The starting design was a 119-residue nanobody against HPr, a phosphocarrier protein from Bacillota.

Target sequence: MKSRTYTIQNSIGLHARPAALFVKQATEFDAKIKVLKDSKEADAKSIISIMALGAKKGTDIMITADGPDDEKAIDALIKLLDSFTD

Starting nanobody: QVQLAETGGGLVQPGGARTLSCAASESSHLILAMGWYRQAPGKPRELVAEITLLGQAEYGDSLKGRFTISRDNAANTVNLQMNNLAPEDTALYYCNAFTLYRRDFTDYWGQGTQVTVSS

Predicted complex (target, then binder):
């Protein structure tokens, strides 16, 4: 199991379309992936769960991945989040 | 397939107000978000406002708090209340729906409704 903290950089955060891209990429990995914000936990493979987090610019999240491809999943998702520019 | 029917466009005086409405057809698609984009002549299309099925709203940077979006999930309808309209708000306003069907995310667009701000 691997985990990584990340601070949301893009102005709209994980709103509808960035959330959809995040979920699509998370679904490509076998690991069980979760995103934590404060006391809330979201399944990274569920669009409704991700959108419900309300993660906006400046929000700290923790991505956890548990599975054979855990490190690859985290690296890919962080790279994707970094690509979300205003 | 989702069809979007826009209403509410027209001519309005500077400082005036107008409400745009958009209704989405019934479909198997889950409508994750509905909203409005606008395009003035010679300018790129820009976001005006968008609201998710969870009630989370986002507004374009240039609106200065003059616009309010609301959504009726049961009716699949989105409304845009526009206040204190100025000539720079003159544009073709497009309704948009961001949908999920099975594993596919898809945008659907209305044909646009013209809002013209002039005396």
């Amino acid at each position: 199991m691997k985990s990584r903290t990340y601070t949301i950089q893009n102005s709209i955060g994980l709103h509808a379309r960035p959330a959809a891209l995040f979920v699509k990429q998370a679904t490509e990995f076998d690991a069980k992936i979760k995103v934590l914000k404060d006391s809330k936990e979201a399944d990274a493979k569920s669009i409704i769960s991700i959108m419900a987090l309300g993660a906006k610019k400046g929000t700290d999240i923790m991505i956890t991945a548990d599975g054979p491809d855990d490190e690859k999943a985290i690296d890919a998702l962080i790279k994707l989040l970094d690509s979300f520019t205003d | 397939q989702v069809q979007l029917a826009e209403t509410g466009g027209g001519l309005v005086q500077p400082g005036g107000a107008r409400t745009l409405s958009c209704a989405a057809s019934e479909s198997s698609h889950l409508i994750l978000a509905m909203g409005w984009y606008r395009q003035a002549p010679g300018k790129p299309r820009e976001l005006v406002a968008e609201i998710t099925l969870l009630g989370q709203a986002e507004y374009g940077d240039s609106l200065k708090g003059r616009f309010t979006i609301s959504r009726d999930n049961a009716a699949n309808t989105v409304n845009l209340q526009m206040n204190n309209l100025a000539p720079e708000d003159t544009a073709l306003y497009y309704c948009n729906a961001f949908t999920l069907y099975r594993r596919d995310f898809t945008d659907y667009w209305g044909q646009g409704t013209q809002v013209t701000v002039s005396s």

Residues are numbered sequentially along each chain, not by an antibody scheme. The structures and binding effects described here are plausible, but all were computed and none measured.

The nanobody sat on a largely helical face of HPr. Its Leu32 in CDR1 and Thr52, Leu53 and Leu54 in CDR2 covered the target's hydrophobic Ile47, Ile48, Met51 and Ala52. In CDR3, Phe98 lay against target Ala16, Arg17 and Ala20, and Phe105 against Ala20, Lys24 and Ile47. The binder's Glu50 and Asp107 formed salt bridges with target Arg17, which also hydrogen-bonded to binder Asn96. Target His15 made a hydrogen bond with Glu50.

## Round 1: Q56E/L100D

Q56E/L100D was predicted to be neutral, and the starting design was retained. In CDR2, Gln56 had hydrogen-bonded to the backbone of target Met51, whereas glutamate lay against target His15 and formed a salt bridge with Lys56. CDR3 position 100 only grazed target Ile47 with either side chain, and binder Arg103 picked up target Thr27 and the Lys45 backbone. Gains and losses may have roughly cancelled.

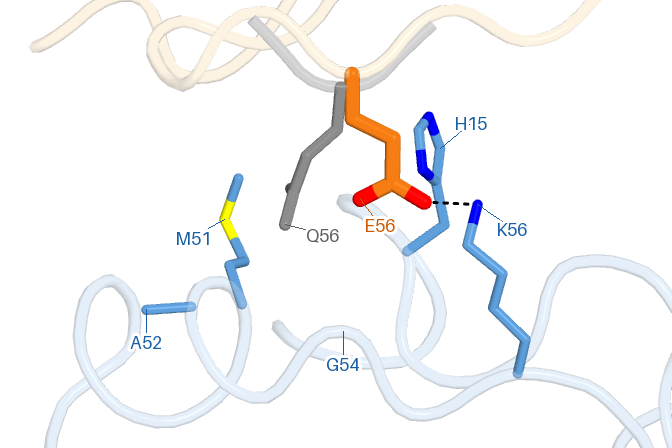
Q56E near target His15, Met51 and Lys56, with the old side chain in gray, the new one in orange and target residues in blue. Each close-up shows one of several predicted models, with close polar atoms joined by dashes; a bond that most other predictions lack is treated as absent in the text.

## Round 2: E58T/L100M/D107Y

E58T/L100M/D107Y was predicted to be strongly deleterious. No reliable complex emerged, so only the old contacts offer clues. Glu58 in CDR2 had rested on target Ile12 and His15, and Leu100 had made little contact. Tyrosine cannot replace the salt bridge from Asp107 to target Arg17, a plausible cost, though no mutation was tested alone.

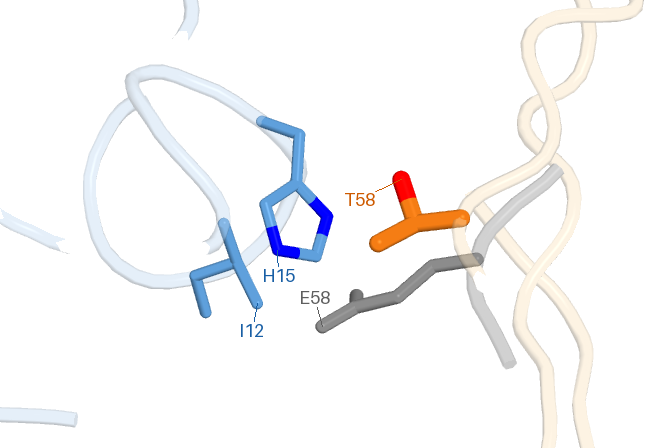
E58T beside target Ile12 and His15.

## Round 3: L30W/A33S/E50P

The prediction for L30W/A33S/E50P was harmful. Pro50 still touched target His15 but lacked glutamate's hydrogen bond to it and salt bridge to Arg17. In CDR1, Trp30 lost leucine's light touch on target Ile48, and Ser33 stayed marginal. Binder Leu32 and Phe105 both left target Ile47. New contacts from binder Gln56 and Glu58 apparently did not make up for these polar and hydrophobic losses.

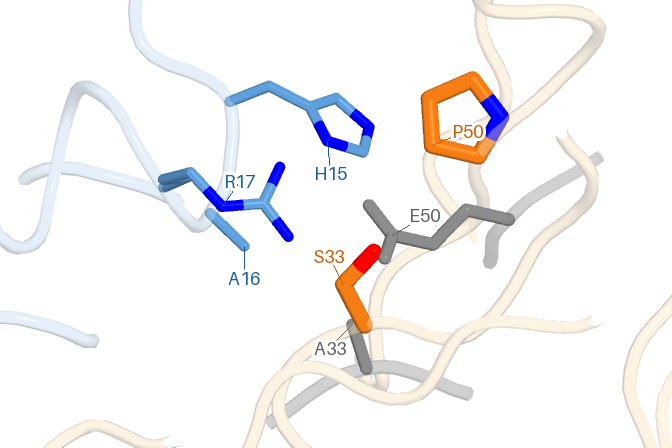
E50P and A33S with target His15, Ala16 and Arg17.

## Round 4: L54D

On its own, L54D was predicted to be very harmful. Leu54 had packed against target Met51 and Ala52, which aspartate hardly reached. Binder Gln56 also lost its hydrogen bond to the Met51 backbone, and Glu58 slipped off target His15. A short, charged side chain probably suits this greasy surface poorly, since it covers less of it and is costly to strip of water.

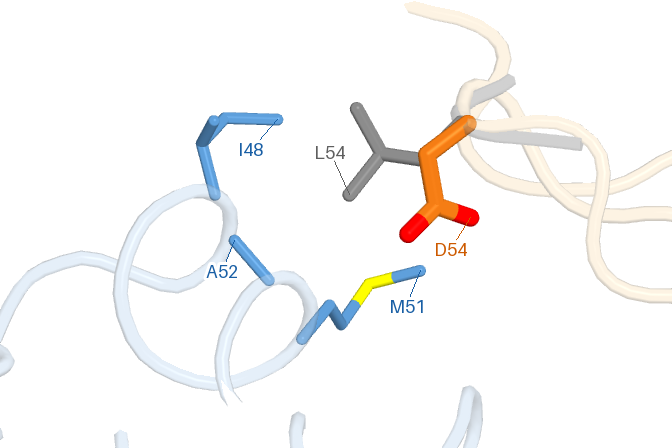
L54D facing target Ile48, Met51 and Ala52.

## Round 5: F105V

F105V was predicted to be deleterious. The phenylalanine ring had spanned target Ala20, Lys24 and Ile47, while valine reached only Ala20. Both are hydrophobic, so the likely shortfall was size: the small branched side chain could not bridge the two target helices.

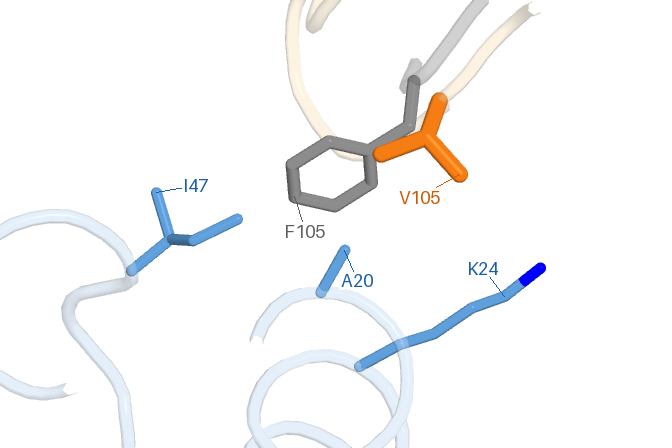
F105V with target Ala20, Lys24 and Ile47.

## Round 6: L32H/L53I/F98Y

A large harmful effect was predicted for L32H/L53I/F98Y, and the complex could not be modelled with confidence. Leu32 had covered target Ile47, Leu53 had covered Ile48, and Phe98 had lain over Ala16, Arg17 and Ala20. Histidine and tyrosine add polar groups and isoleucine shifts a branch, so any of them might have disturbed close packing.

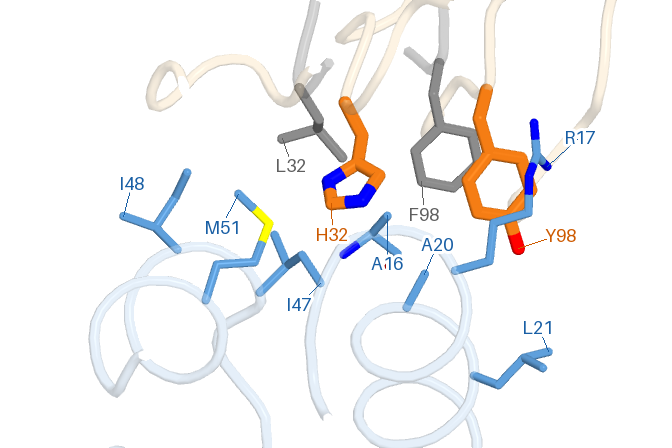
L32H and F98Y among target Ala16, Arg17, Ala20, Ile47, Ile48 and Met51.

## Round 7: T52S/E58I/L100D

T52S/E58I/L100D was predicted to be beneficial and became the best design so far. Ile58 contacted target Ile12 and His15, as glutamate had, but its hydrocarbon side chain may be a better partner for Ile12. Ser52 only brushed target His15 and Met51, where threonine had packed against Met51. Asp100 remained peripheral, and binder Arg103 gained a hydrogen bond to the target's Lys45 backbone. The credit cannot be divided among the mutations.

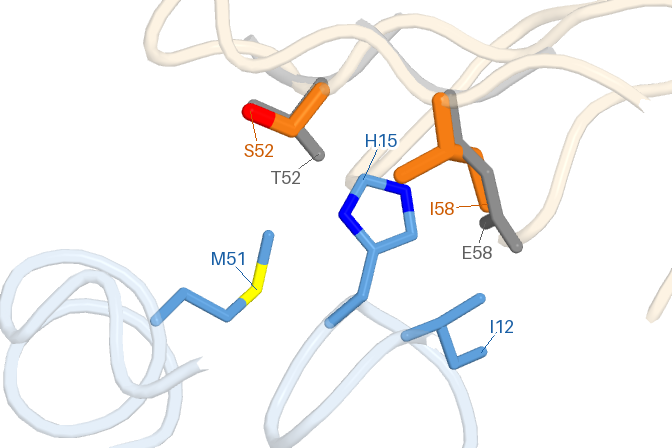
E58I and T52S with target Ile12, His15 and Met51.

## Round 8: F98Q/D107Q

Against that design, F98Q/D107Q was predicted to be severely deleterious, with no dependable binding arrangement. Both original residues had engaged target Arg17, Phe98 by packing and Asp107 through a salt bridge. Glutamine offers neither an aromatic face nor a negative charge, so the pair probably undermined the hold on that arginine.

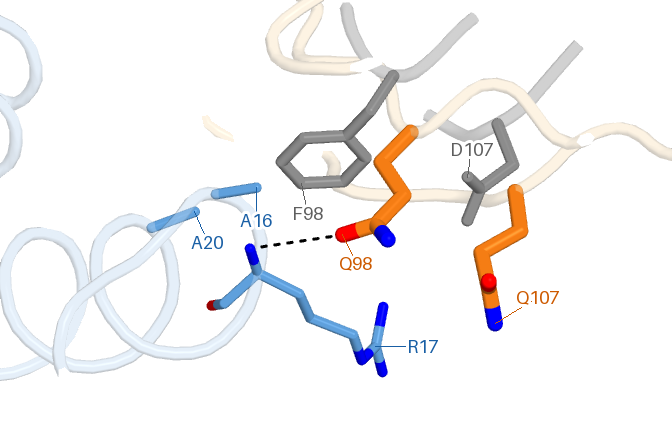
F98Q and D107Q around target Ala16, Arg17 and Ala20.

## Round 9: L32N

The single mutation L32N was predicted to be highly harmful. In the best design so far, Leu32 touched both Ile47 and Met51 of the target, and asparagine kept only Ile47. Its amide would find no hydrogen-bonding partner in those side chains, which may have compounded the loss of packing.

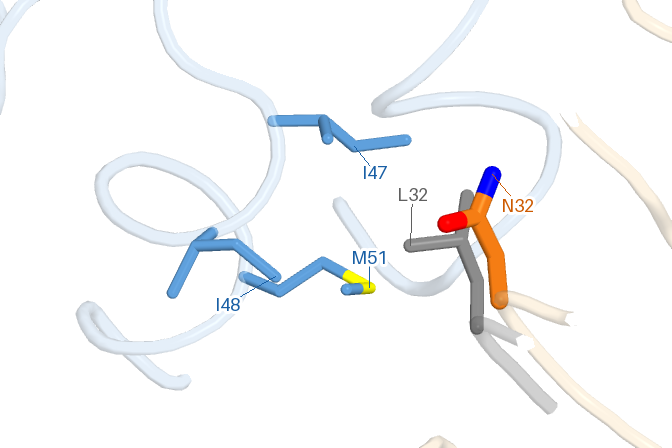
L32N next to target Ile47, Ile48 and Met51.

## Round 10: I58F/F98L/F105Y

I58F/F98L/F105Y came out as strongly deleterious in the prediction. Phe58 kept target His15 but lost Ile12, and Leu98 kept Ala16 but lost Arg17 and Ala20. Tyr105 added target Ile47 to Ala20, the only residue Phe105 packed against in this background. The losses at 58 and 98 seem the likelier cause, suggesting that hydrophobicity without the matching shape was not enough.

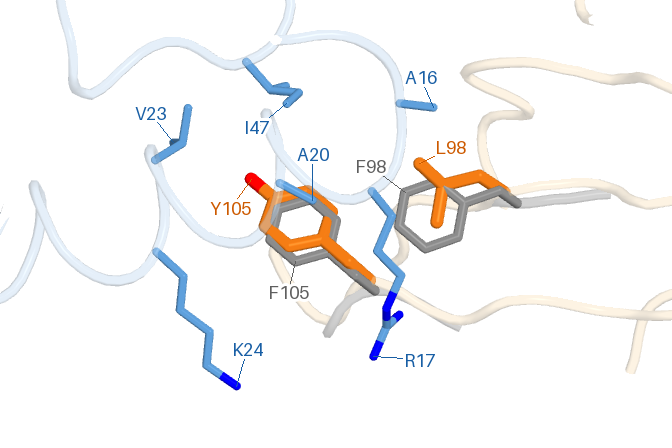
F105Y and F98L with target Ala16, Arg17, Ala20 and Ile47.

## Round 11: S52R/L54A

S52R/L54A was predicted to be very harmful, and the nanobody had no trustworthy placement. Ser52 had sat at the edge of target His15 and Met51, where a long, charged arginine might not fit. Alanine would also remove most of Leu54's cover over target Met51 and Ala52. Either could account for the result.

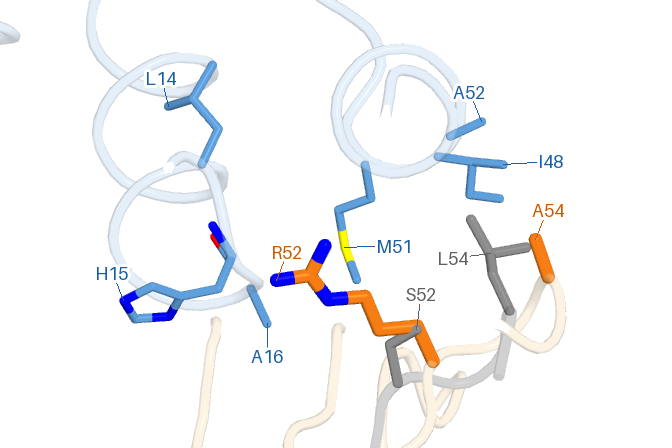
S52R and L54A near target His15, Met51 and Ala52.

## Round 12: L53W/R103Y/F105Y

Together, L53W/R103Y/F105Y were predicted to be deleterious. Trp53 stayed on target Ile48, Tyr103 kept arginine's hydrogen bond to the Lys45 backbone while adding Val23 and Thr27, and Tyr105 added Ile47. However, binder Leu54 and Gln56 both lost their contacts with target Met51. The bulky tryptophan may have displaced its CDR2 neighbours, although it was not tested separately.

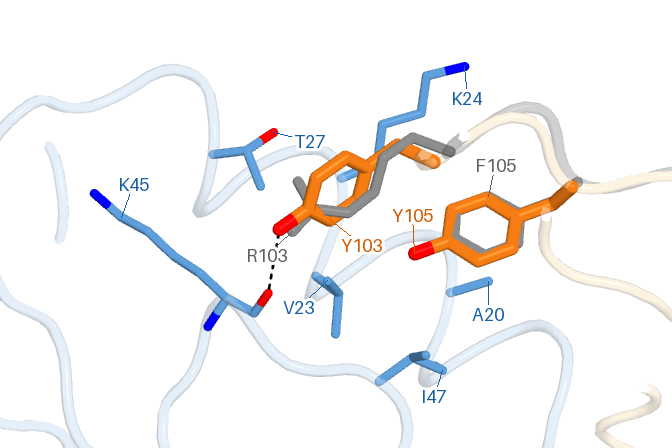
F105Y and R103Y with target Ala20, Val23, Thr27, Lys45 and Ile47.

## Round 13: S52T/G55Q

S52T/G55Q was predicted to be helpful and was carried forward as the best design so far. Restoring threonine at 52 turned a glancing contact into packing against target Met51, plausibly through the extra methyl group. CDR2 position 55 had no persistent target contact as glycine or glutamine. Threonine is thus the easier explanation, but an indirect effect of Gln55 on the loop remains possible.

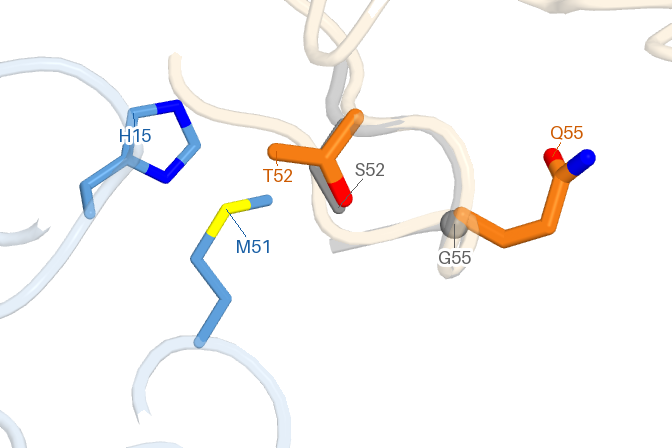
S52T and G55Q with target His15 and Met51.

## Round 14: L32Y/F98Y/R103Y

For L32Y/F98Y/R103Y, the predicted effect was markedly harmful. Tyr32 added target Ile48 to Ile47, and Tyr98 kept phenylalanine's partners. Tyr103, though, made no lasting contact, whereas arginine had reached target Thr27 and the Lys45 backbone. Binder Leu30 lost target Ile48, and Phe105 traded Ile47 for Lys24. The larger side chains at 32 and 98 may have shifted the surrounding loops.

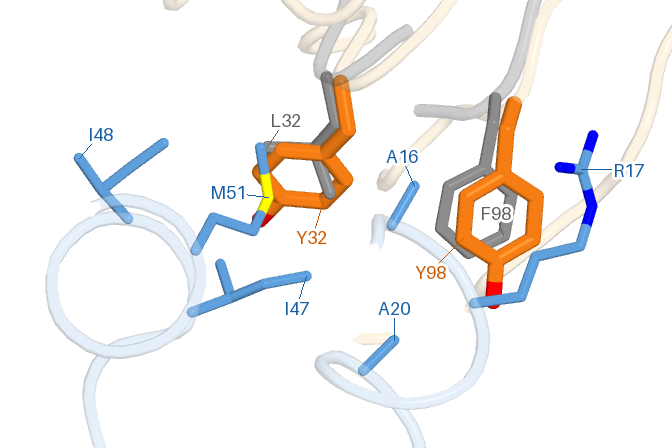
F98Y and L32Y with target Ala16, Arg17, Ala20, Ile47 and Ile48.

## Round 15: L32F/T52V/L54V

L32F/T52V/L54V was predicted to be severely deleterious and gave no convincing model of the complex. The original residues had covered target Ile47, Met51 and Ala52. All the replacements were hydrophobic, but position 32 grew, 54 shortened and 52 lost its hydroxyl, which may have spoiled the fit.

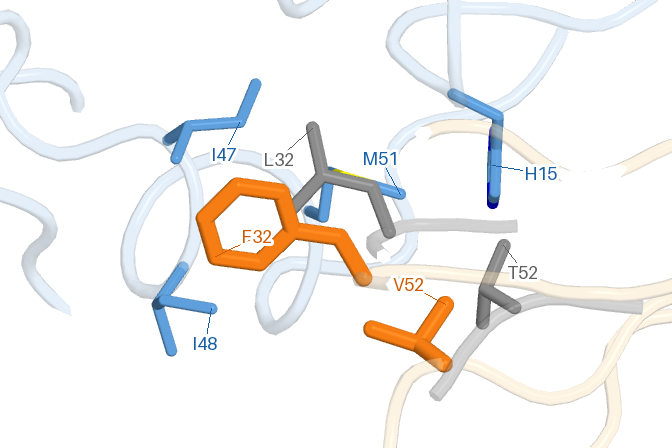
L32F and T52V near target His15, Ile47, Ile48 and Met51.

## Round 16: L32F

Tested alone, L32F was predicted to be strongly harmful. The ring kept target Ile47 and reached Ile48, while binder Leu30 lost Ile48, just as with Tyr32. The contacts do not fully explain so large a penalty, but crowding is a reasonable guess. Taken with L32N, this suggests that the position depends on leucine's size as well as its nonpolar character.

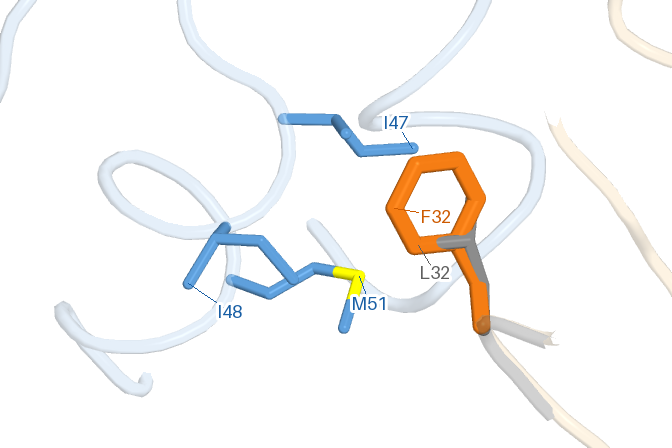
L32F against target Ile47, Ile48 and Met51.

## Round 17: R103Y

R103Y by itself was predicted to be beneficial and was kept. Tyrosine preserved arginine's contact with target Thr27 and its hydrogen bond to the Lys45 backbone, and added packing on Val23. Binder Phe105 also gained target Lys24. A ring tipped with a hydroxyl seems to suit this partly hydrophobic edge. The predicted losses in rounds 12 and 14 therefore probably arose from the accompanying mutations.

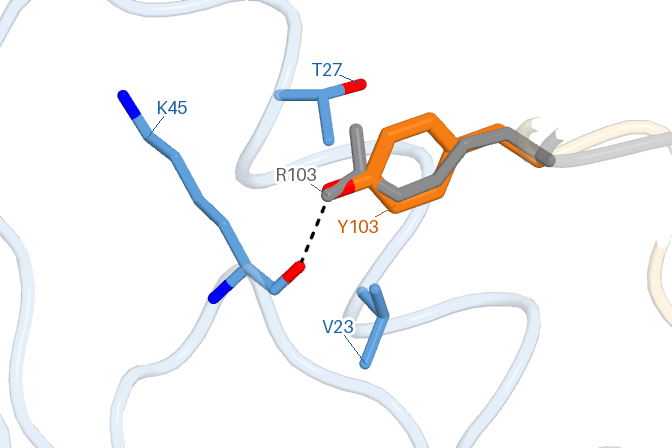
R103Y with target Val23, Thr27 and Lys45.

## What the predictions favor

The best design overall came from round 17 and carried G55Q/E58I/L100D/R103Y, with Thr52 back as it began. Its interface was modelled confidently, and it was predicted to bind far better than the starting design.

Final nanobody: QVQLAETGGGLVQPGGARTLSCAASESSHLILAMGWYRQAPGKPRELVAEITLLQQAIYGDSLKGRFTISRDNAANTVNLQMNNLAPEDTALYYCNAFTDYRYDFTDYWGQGTQVTVSS

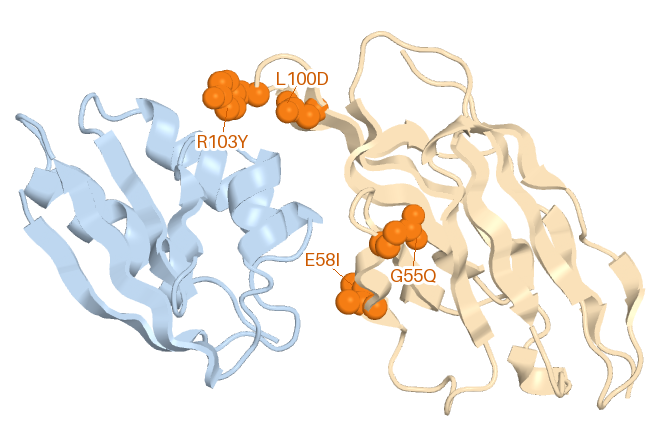
The whole final complex, with the target in pale blue, the binder in pale orange and side chains that differ from the start as orange spheres.

The predictions favor closely fitted, mostly aliphatic cover for the target's Ile47, Ile48, Met51 and Ala52, supplied by binder Leu30, Leu32, Thr52, Leu53 and Leu54, with Gln56 bonded to the Met51 backbone. They also favor keeping binder Glu50, Asn96 and Asp107 around target Arg17, Phe98 across Ala16, Arg17 and Ala20, and Ile58 against Ile12 and His15. These preferences rest mostly on combined mutations or on contacts alone.

Single mutations give firmer support for leucine at binder positions 32 and 54, a large ring at 105 spanning target Ala20, Lys24 and Ile47, and tyrosine at 103 reaching Val23, Thr27 and the Lys45 backbone. The predictions argue against a polar or aromatic residue at 32, a short charged one at 54, a small one at 105, and combinations that remove an acidic partner from target Arg17.